The target is a restriction endonuclease from Methanobrevibacter, and the sequence shown may be only one domain of it.

Target sequence: MTTTKKCLNEWNATVEALGSGKQSILIRSYNTYEDSEFLLYPTHSYANKKIVPDCFRDECKEFVDENLLPERDGEKTLVKYYAKVVKTSEKSKSRIGALNKFHIWTREHVVSHMDNKKPYVWLLRVYKLDTPIMLKRSRGMVWATVNEDVELKGTPVISDKEFKAIEDSI

Starting binder, a 79-residue minibinder: QTPAERLADTVGDFLDPAEDALNHIEAAIEAIEHEGKGVDEGEFKAIKKATEDMQEEYHKLEEAHFQLVQRIKAEKAAQ

Computed backbone of the complex, before any changes:
């Protein structure tokens, strides 16, 4: 039995894109060394940011609208997925556009956070939890700790064949 | 623009770069801990604590800002 209290914080629309297989990567201006499986903790505060309407590609906006906010109850948020970082890759800014099929953001949004910094692509293997659970998290920004140990039992959101193809393309 | 709307804009404009800065500080702490880089133990412990304290205040402000914006939207819809 494998359990964790560790989570990665991410916008709910992105968490649901990962959980539906629509997205399999994150693109950050920093790297990670995390080698454990962790929960995907969906956040809600982004929904009121003025930039958010312009962050997503037009073909993804209906999906984003349908998945803008997570289910919440007070300080707790419904957690539905867990993941593992399978690999990270440093990419040049010129290579970012080729990654559009693996995420829901505009190239412009992705590049706007990379000024003078190196893009890092994080490839995630994502699983849907057998039993979704309402959790609250600690104070961490990128990584945080949830309030109880969670059993990591679930099914991959895309097939091994589909995931291998994505991994080979990155 | 109402005073409440101006406050919401001002706080929102601060939260974006604050989040970015805190994300990068957290990542740097992870890298230092993973790679075992030689840093003064007392200074590193102080940086970790200060970061944790700022993260707590960030989350409090972020939630307060979210509630303020929701209230403004509700008041406009009632007009």
């Amino acid at each position: 039995m494998t359990t964790t209290k560790k989570c990665l914080n991410e916008w709910n629309a992105t968490v649901e894109a990962l959980g539906s297989g629509k997205q399999s990567i994150l693109i950050r201006s920093y790297n990670t060394y995390e080698d454990s499986e962790f929960l995907l903790y969906p956040t809600h505060s982004y929904a009121n940011k003025k930039i958010v309407p312009d962050c997503f590609r037009d073909e993804c906006k209906e999906f984003v609208d349908e998945n803008l906010l997570p289910e919440r109850d007070g300080e707790k948020t419904l957690v539905k997925y867990y993941a593992k970082v399978v690999k990270t890759s440093e990419k040049s800014k010129s290579r970012i556009g080729a990654l559009n099929k693996f995420h829901i953001w505009t190239r412009e949004h992705v590049v706007s956070h990379m000024d003078n910094k190196k893009p890092y692509v994080w490839l995630l293997r994502v699983y849907k939890l057998d039993t979704p659970i309402m959790l609250k998290r600690s104070r961490g920004m990128v990584w945080a700790t949830v309030n109880e140990d969670v059993e990591l039992k679930g099914t991959p959101v895309i097939s091994d064949k589909e995931f291998k193809a994505i991994e080979d393309s990155i | 623009q109402t005073p409440a709307e101006r406050l919401a804009d001002t706080v929102g404009d601060f939260l974006d770069p604050a989040e970015d800065a805190l994300n990068h500080i957290e990542a740097a702490i992870e890298a230092i801990e993973h790679e075992g880089k030689g840093v003064d133990e007392g200074e590193f412990k102080a940086i970790k604590k200060a970061t944790e304290d700022m993260q707590e205040e960030y989350h409090k402000l972020e939630e307060a800002h979210f509630q303020l914006v929701q209230r403004i939207k509700a008041e406009k819809a009632a007009q």

Everything below, structures and outcomes alike, is computed from a model's score for the interface, and nothing has been measured.

The first variant carries Glu19→Trp and Glu30→Asn, both on helix 1, and it underperforms the starting design in silico, so the starting design remains the reference. Glu19 forms a salt bridge with target Lys49 and rests on target Met141; Trp19 keeps only the Met141 contact. Glu30 hydrogen-bonds target Thr32 and the backbone of target Tyr33 and Glu34, whereas Asn30 only grazes target Trp143. Losing two negative charges and their polar contacts probably hurts, though the pair can't be separated.

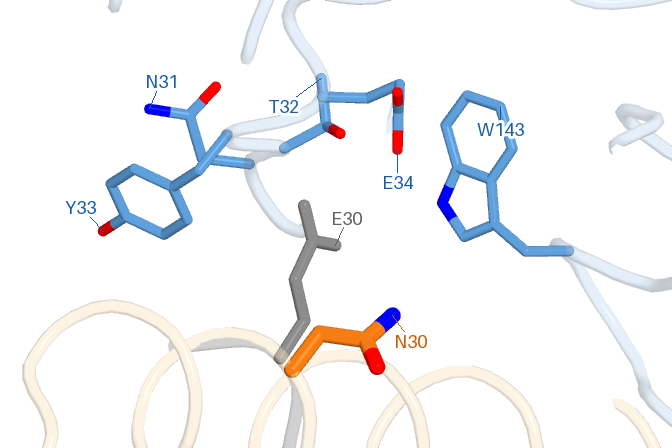
Glu30→Asn in close-up, with the old side chain in gray, the new one in orange, and target residues Asn31, Thr32, Tyr33, Glu34 and Trp143 in blue. Dashes in these pictures mark polar contacts in a single prediction; the text follows the consensus of the predictions, so the two can differ.

Next come Glu26→Leu and His34→Gln, also on helix 1. This variant underperforms too, and the reference stands. In the reference, Glu26 hydrogen-bonds the backbone of target Met141, Val142 and Trp143, while His34 lies against target Tyr33. The model gives no reliable placement for the new side chains, so their contacts can't be read. A plausible reason is that Leu has no polar group to replace Glu26's hydrogen bonds.

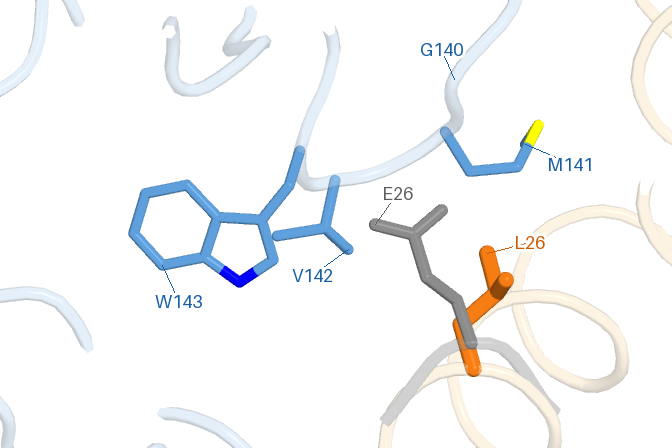
Glu26→Leu in close-up, with target residues Gly140, Met141, Val142 and Trp143.

Three helix 1 substitutions follow together: Asn23→Glu, Ala27→Ile and Ala31→Arg. The variant outperforms the reference in silico and replaces it. Ile27 sits on target Tyr30, as Ala27 did, but offers a larger nonpolar surface, which may help. Glu23 keeps target Val142 and gives up Tyr30, and Arg31 makes only slight contact with target Tyr33, much like Ala31. Salt bridges from binder Asp9 and Asp20 to target Lys50 and Lys117 disappear, so the contact list is mixed, and the gain belongs to the trio.

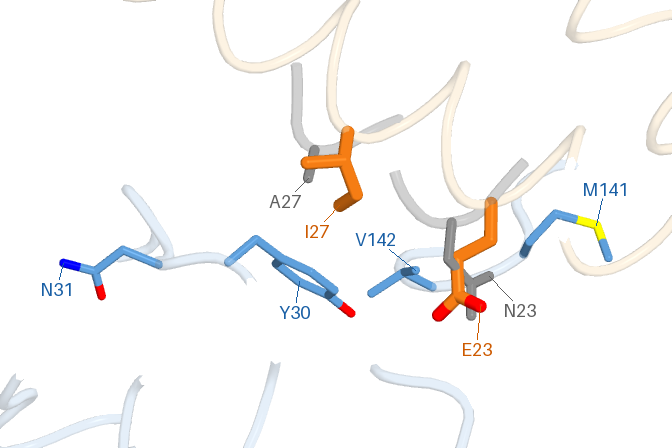
Asn23→Glu and Ala27→Ile in close-up, with target residues Tyr30, Asn31, Met141 and Val142.

Glu30→Asp, on helix 1, is now paired with Tyr58→His, on helix 2. The variant underperforms by a wide margin, and the reference is unchanged. Glu30 rests on target Tyr33, but Asp30 has no steady contact, perhaps because its side chain is shorter. His58 still touches target Met141 as Tyr58 did, so the contact list alone doesn't show what that swap costs.

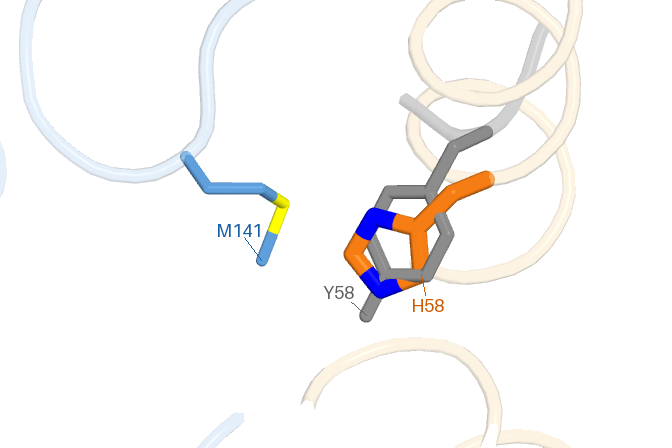
Tyr58→His in close-up, with target residue Met141.

Glu26→Tyr and Phe66→Tyr, one on each helix, also leave the variant far behind the reference, which is kept. Tyr26 packs against target Val142 and Trp143 but loses all of Glu26's hydrogen bonds to the backbone of residues 141 to 143. Tyr66 holds the same neighbors as Phe66: target His44, Ser45 and Asn48. The lost hydrogen bonds are the clearer suspect, since neither Leu nor Tyr at 26 is seen to replace them.

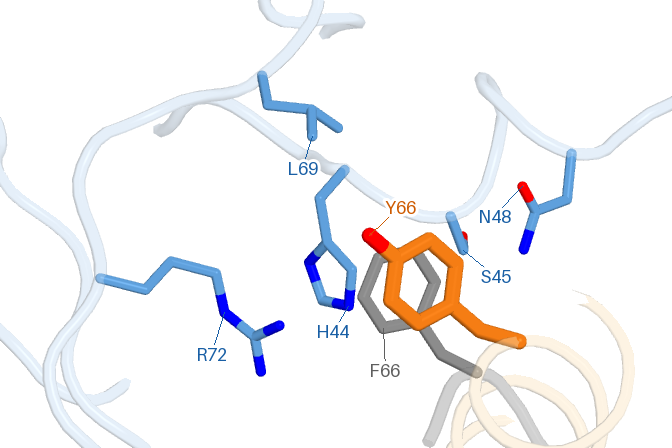
Phe66→Tyr in close-up, with target residues His44, Ser45, Asn48, Leu69 and Arg72.

On helix 2, Tyr58→Ser and Glu62→Leu are tried together. Again the variant underperforms heavily, and the reference stays put. Tyr58 covers target Met141 and Glu62 lies against target Ser45; neither replacement has a steady contact, and the whole binder shifts in the model. Ser is probably too small to fill Tyr's place, but the shift blurs the share of each substitution.

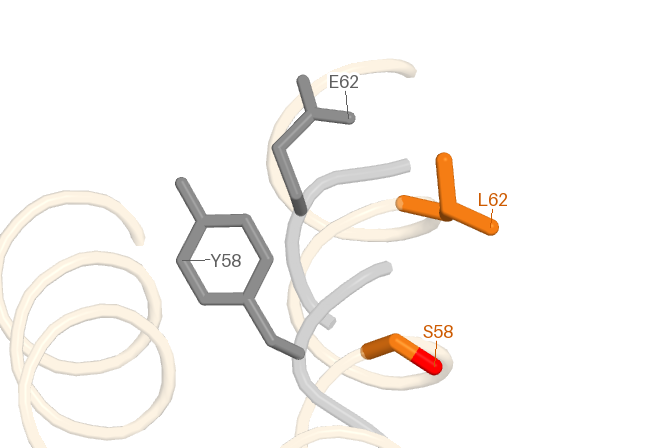
Tyr58→Ser and Glu62→Leu in close-up, with the old binder laid onto the new pose and no target residue close enough to be drawn.

The next variant combines Ile27→Ala on helix 1 with Ala46→Arg and Glu62→Asp on helix 2. It underperforms, so Ile27 stays in the reference. Ala27 still meets target Tyr30, but with less nonpolar surface, a likely cost. Residue 46 touches nothing on the target before or after. Asp62 trades packing on target Ser45 for a hydrogen bond to it, so the variant falls short even with that bond.

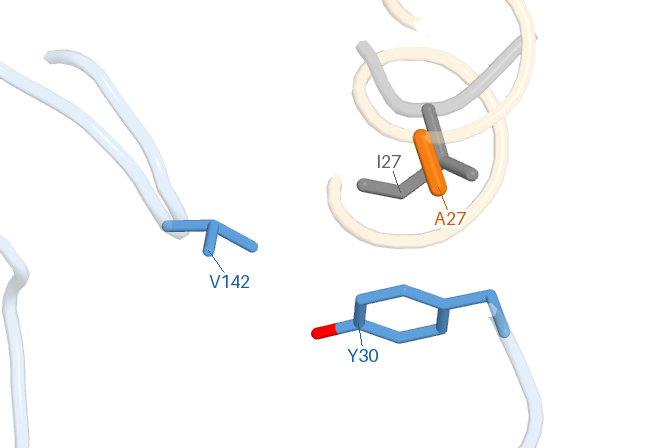
Ile27→Ala in close-up, with target residues Tyr30 and Val142.

Ala4→Glu and Asp16→Ser both sit on the first half of helix 1. With them the variant underperforms, and the reference holds. Residue 4 is away from the target in both versions. Asp16 only grazes target Lys49 here, and Ser16 has no steady contact at all. Removing a negative charge close to a lysine is a reasonable explanation, though not an isolated one.

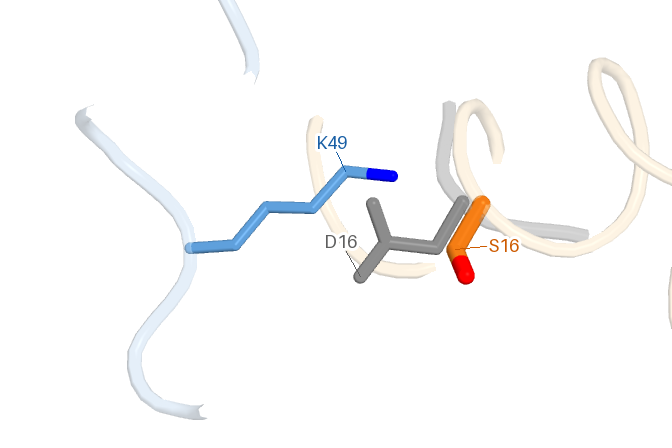
Asp16→Ser in close-up, with target residue Lys49.

Glu19→Lys on helix 1 joins His59→Met on helix 2, and this variant outperforms the reference, becoming the new one. Lys19 gives up the salt bridge with target Lys49 and barely meets Met141, which looks unfavorable on paper. Met59 exchanges His59's hydrogen bond to the backbone of target Gly140 for packing on target Arg137, Ser138 and Arg139. That broader contact, made by a flexible nonpolar side chain, may be what pays, but the two changes arrive together.

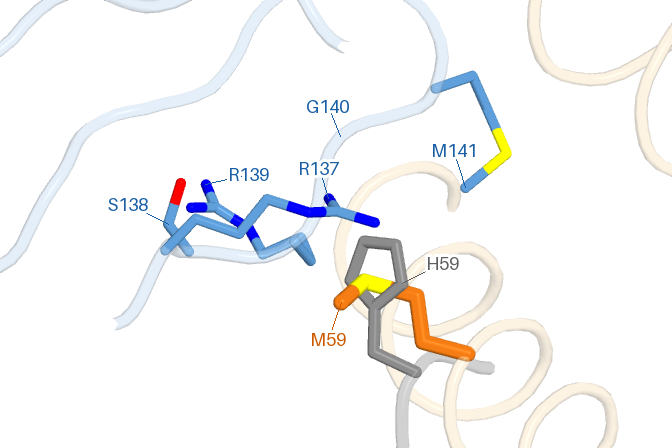
His59→Met in close-up, with target residues Arg137, Ser138, Arg139, Gly140 and Met141.

Pro17→Lys and His24→Leu on helix 1 then come with Glu62→Asp on helix 2. The variant falls far short of the reference in silico, which survives intact. Leu24 swaps a hydrogen bond to target Ser29 and packing on target Lys117 for packing on target Tyr30. Asp62 loses target Ser45, residue 17 touches nothing either way, and the pose moves. Nothing here isolates a culprit.

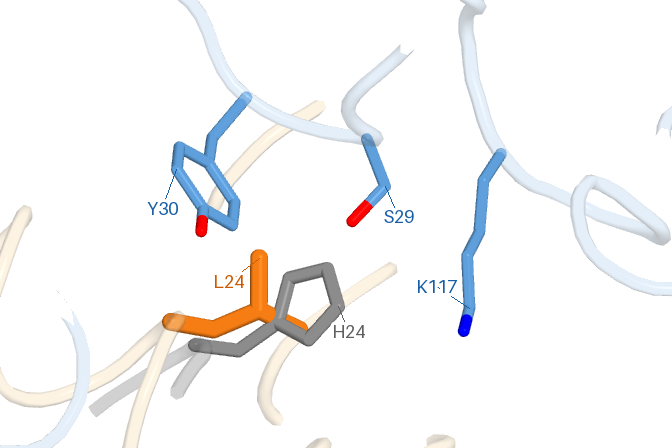
His24→Leu in close-up, with target residues Ser29, Tyr30 and Lys117.

Glu62→Asp returns, this time beside Lys73→Glu near the end of helix 2. The variant underperforms by a large margin, leaving the reference as it was. Asp62 hydrogen-bonds target Asn48 instead of packing on Ser45, while Glu73 drops the hydrogen bond Lys73 makes to Asn48. Binder Glu63 also loses its hydrogen bond to target His44. The shorter, oppositely charged Glu73 probably can't stand in for Lys.

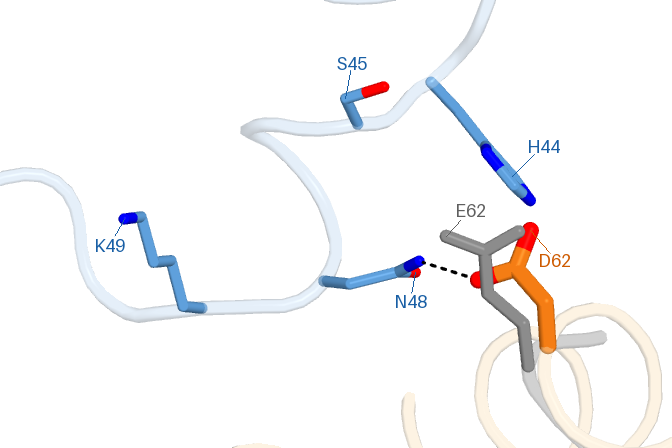
Glu62→Asp in close-up, with target residues His44, Ser45, Asn48 and Lys49.

Pro3→Leu and Asp16→Ser, both on helix 1, give another variant that far underperforms, and the reference is retained. Residue 3 has no steady target contact in either form. Asp16 now forms a full salt bridge with target Lys49, and uncharged Ser16 can't, which is the likeliest local loss. The pose shifts as well, and contacts with target Tyr33 at the far end of the helix vanish.

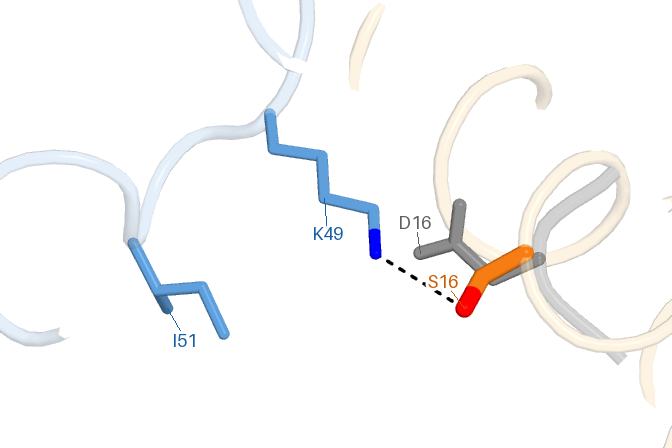
Asp16→Ser in close-up, with target residues Lys49 and Ile51.

Ala4→Glu and Ala46→Arg change one residue on each helix, and the variant roughly matches the reference, which is therefore not replaced. Neither position has a steady target contact before or after. Charge added this far from the interface seems to matter little.

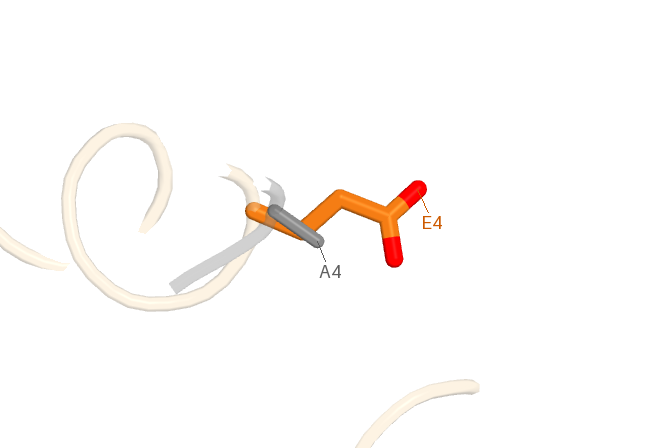
Ala4→Glu in close-up, with no target residue close enough to be drawn.

Asp16→Ser and His24→Leu on helix 1 are combined with Gln70→Met on helix 2. The result trails the reference by a wide margin and is dropped. Ser16 loses the salt bridge with target Lys49, Leu24 only skims target Ser29 and Tyr30, and Met70 loses the hydrogen bond Gln70 makes to target Asn48. Two polar contacts go without replacement, a likely cost, while the pose shifts too.

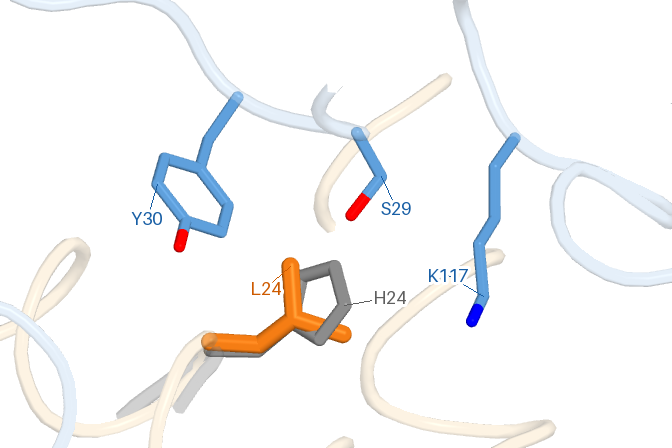
His24→Leu in close-up, with target residues Ser29, Tyr30 and Lys117.

Ile27→Ala and Ile29→Phe on helix 1 accompany Lys73→Glu on helix 2. This variant, too, underperforms greatly, and the reference carries on. Ala27 keeps target Tyr30 but loses Val142, as expected from a smaller side chain. Residue 29 has no steady target contact in either form, and Glu73 merely grazes target Leu69 where Lys73 hydrogen-bonds Asn48. The pose shifts, so the shares stay unclear.

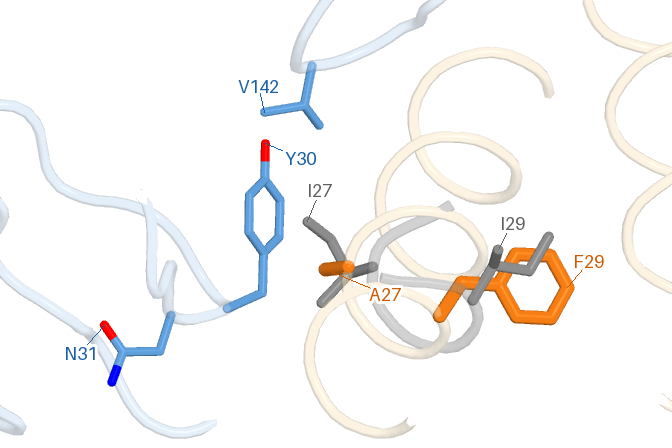
Ile27→Ala and Ile29→Phe in close-up, with target residues Tyr30, Asn31 and Val142.

His24→Leu on helix 1 appears with Glu52→Tyr and Tyr58→Met on helix 2. The variant far underperforms, and the reference remains. Leu24 packs on target Tyr30, but Tyr52 loses Glu52's salt bridge with target Arg139, and Met58 no longer reaches target Met141. Losing the charge pair is a probable cost, in a pose that has again moved.

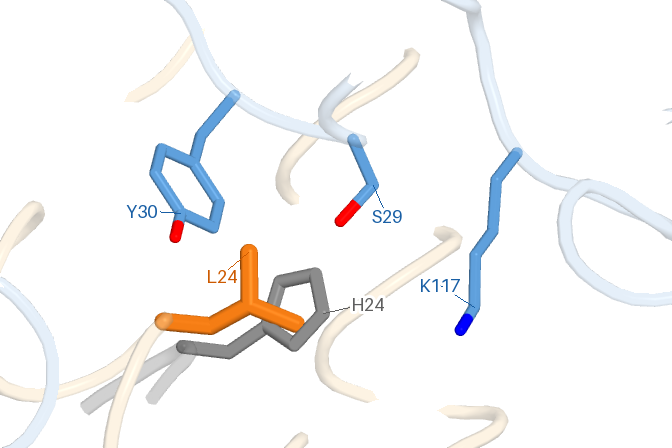
His24→Leu in close-up, with target residues Ser29, Tyr30 and Lys117.

His24→Leu is finally paired with Ala46→Arg alone, and the variant outperforms the reference and takes its place. Leu24 barely meets target Ser29, giving up the hydrogen bond there and the packing on Lys117, while Arg46 has no steady contact. Elsewhere, binder Glu23 gains a hydrogen bond to target Tyr30 and Asp9 loses its salt bridge with Lys50. The contacts don't fully explain the gain. Since Ala46→Arg is nearly neutral beside Ala4→Glu, Leu24 is the likelier contributor, but that isn't proven.

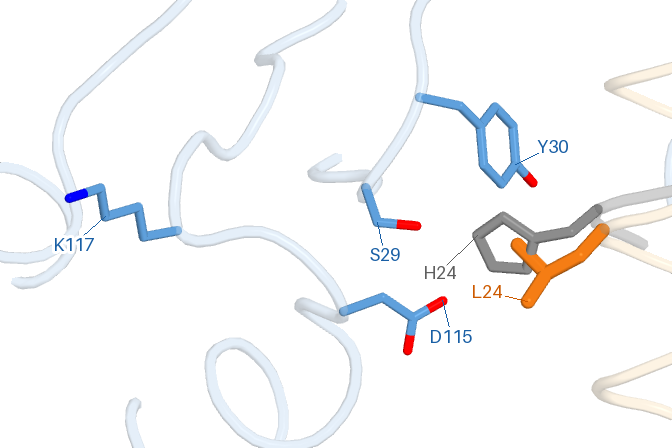
His24→Leu in close-up, with target residues Ser29, Tyr30, Asp115 and Lys117.

This last variant is the overall best, and it far outperforms the starting design in silico. It carries Glu19→Lys, Asn23→Glu, His24→Leu, Ala27→Ile, Ala31→Arg, Ala46→Arg and His59→Met.

Final binder: QTPAERLADTVGDFLDPAKDALELIEIAIERIEHEGKGVDEGEFKRIKKATEDMQEEYMKLEEAHFQLVQRIKAEKAAQ

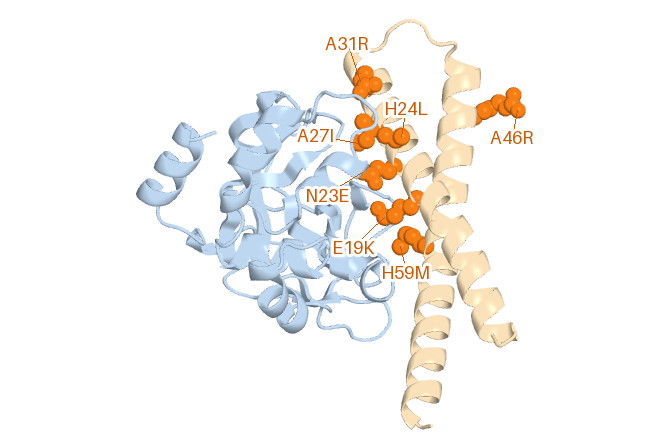
The whole final complex, with the target in pale blue, the binder in pale orange, and the side chains that differ from the start as orange spheres.

What the predictions favor is a two-helix binder that matches polar and nonpolar patches separately. On helix 1, keep Glu at 26 for the backbone of target Met141 to Trp143; both replacements tried there fail, each with a partner. Keep Asp at 16 facing Lys49, since every variant with Ser there loses ground. Position 27 favors a bulky nonpolar side chain against Tyr30 and Val142, and 23 accepts Glu. Leu at 24 appears in both poor and good company, so it is tolerated rather than clearly required.

On helix 2, Tyr58 is the safest choice against Met141: His, Ser and Met all come with large losses, though never alone. Met at 59 suits the stretch from Arg137 to Arg139, and an acid at 52 can pair with Arg139. Glu62 is best left alone, as even Asp, which sometimes gains a hydrogen bond, never appears in an improved variant. Near Asn48, favor the polar side chains Gln70 and Lys73.

What to avoid is trading away charged or hydrogen-bonding side chains at these contact points, or shrinking the nonpolar ones. Not every charge is sacred, though: Lys replaces Glu19 in an improved variant despite losing a salt bridge. Positions 4 and 46, away from the target, look like places where changes matter little.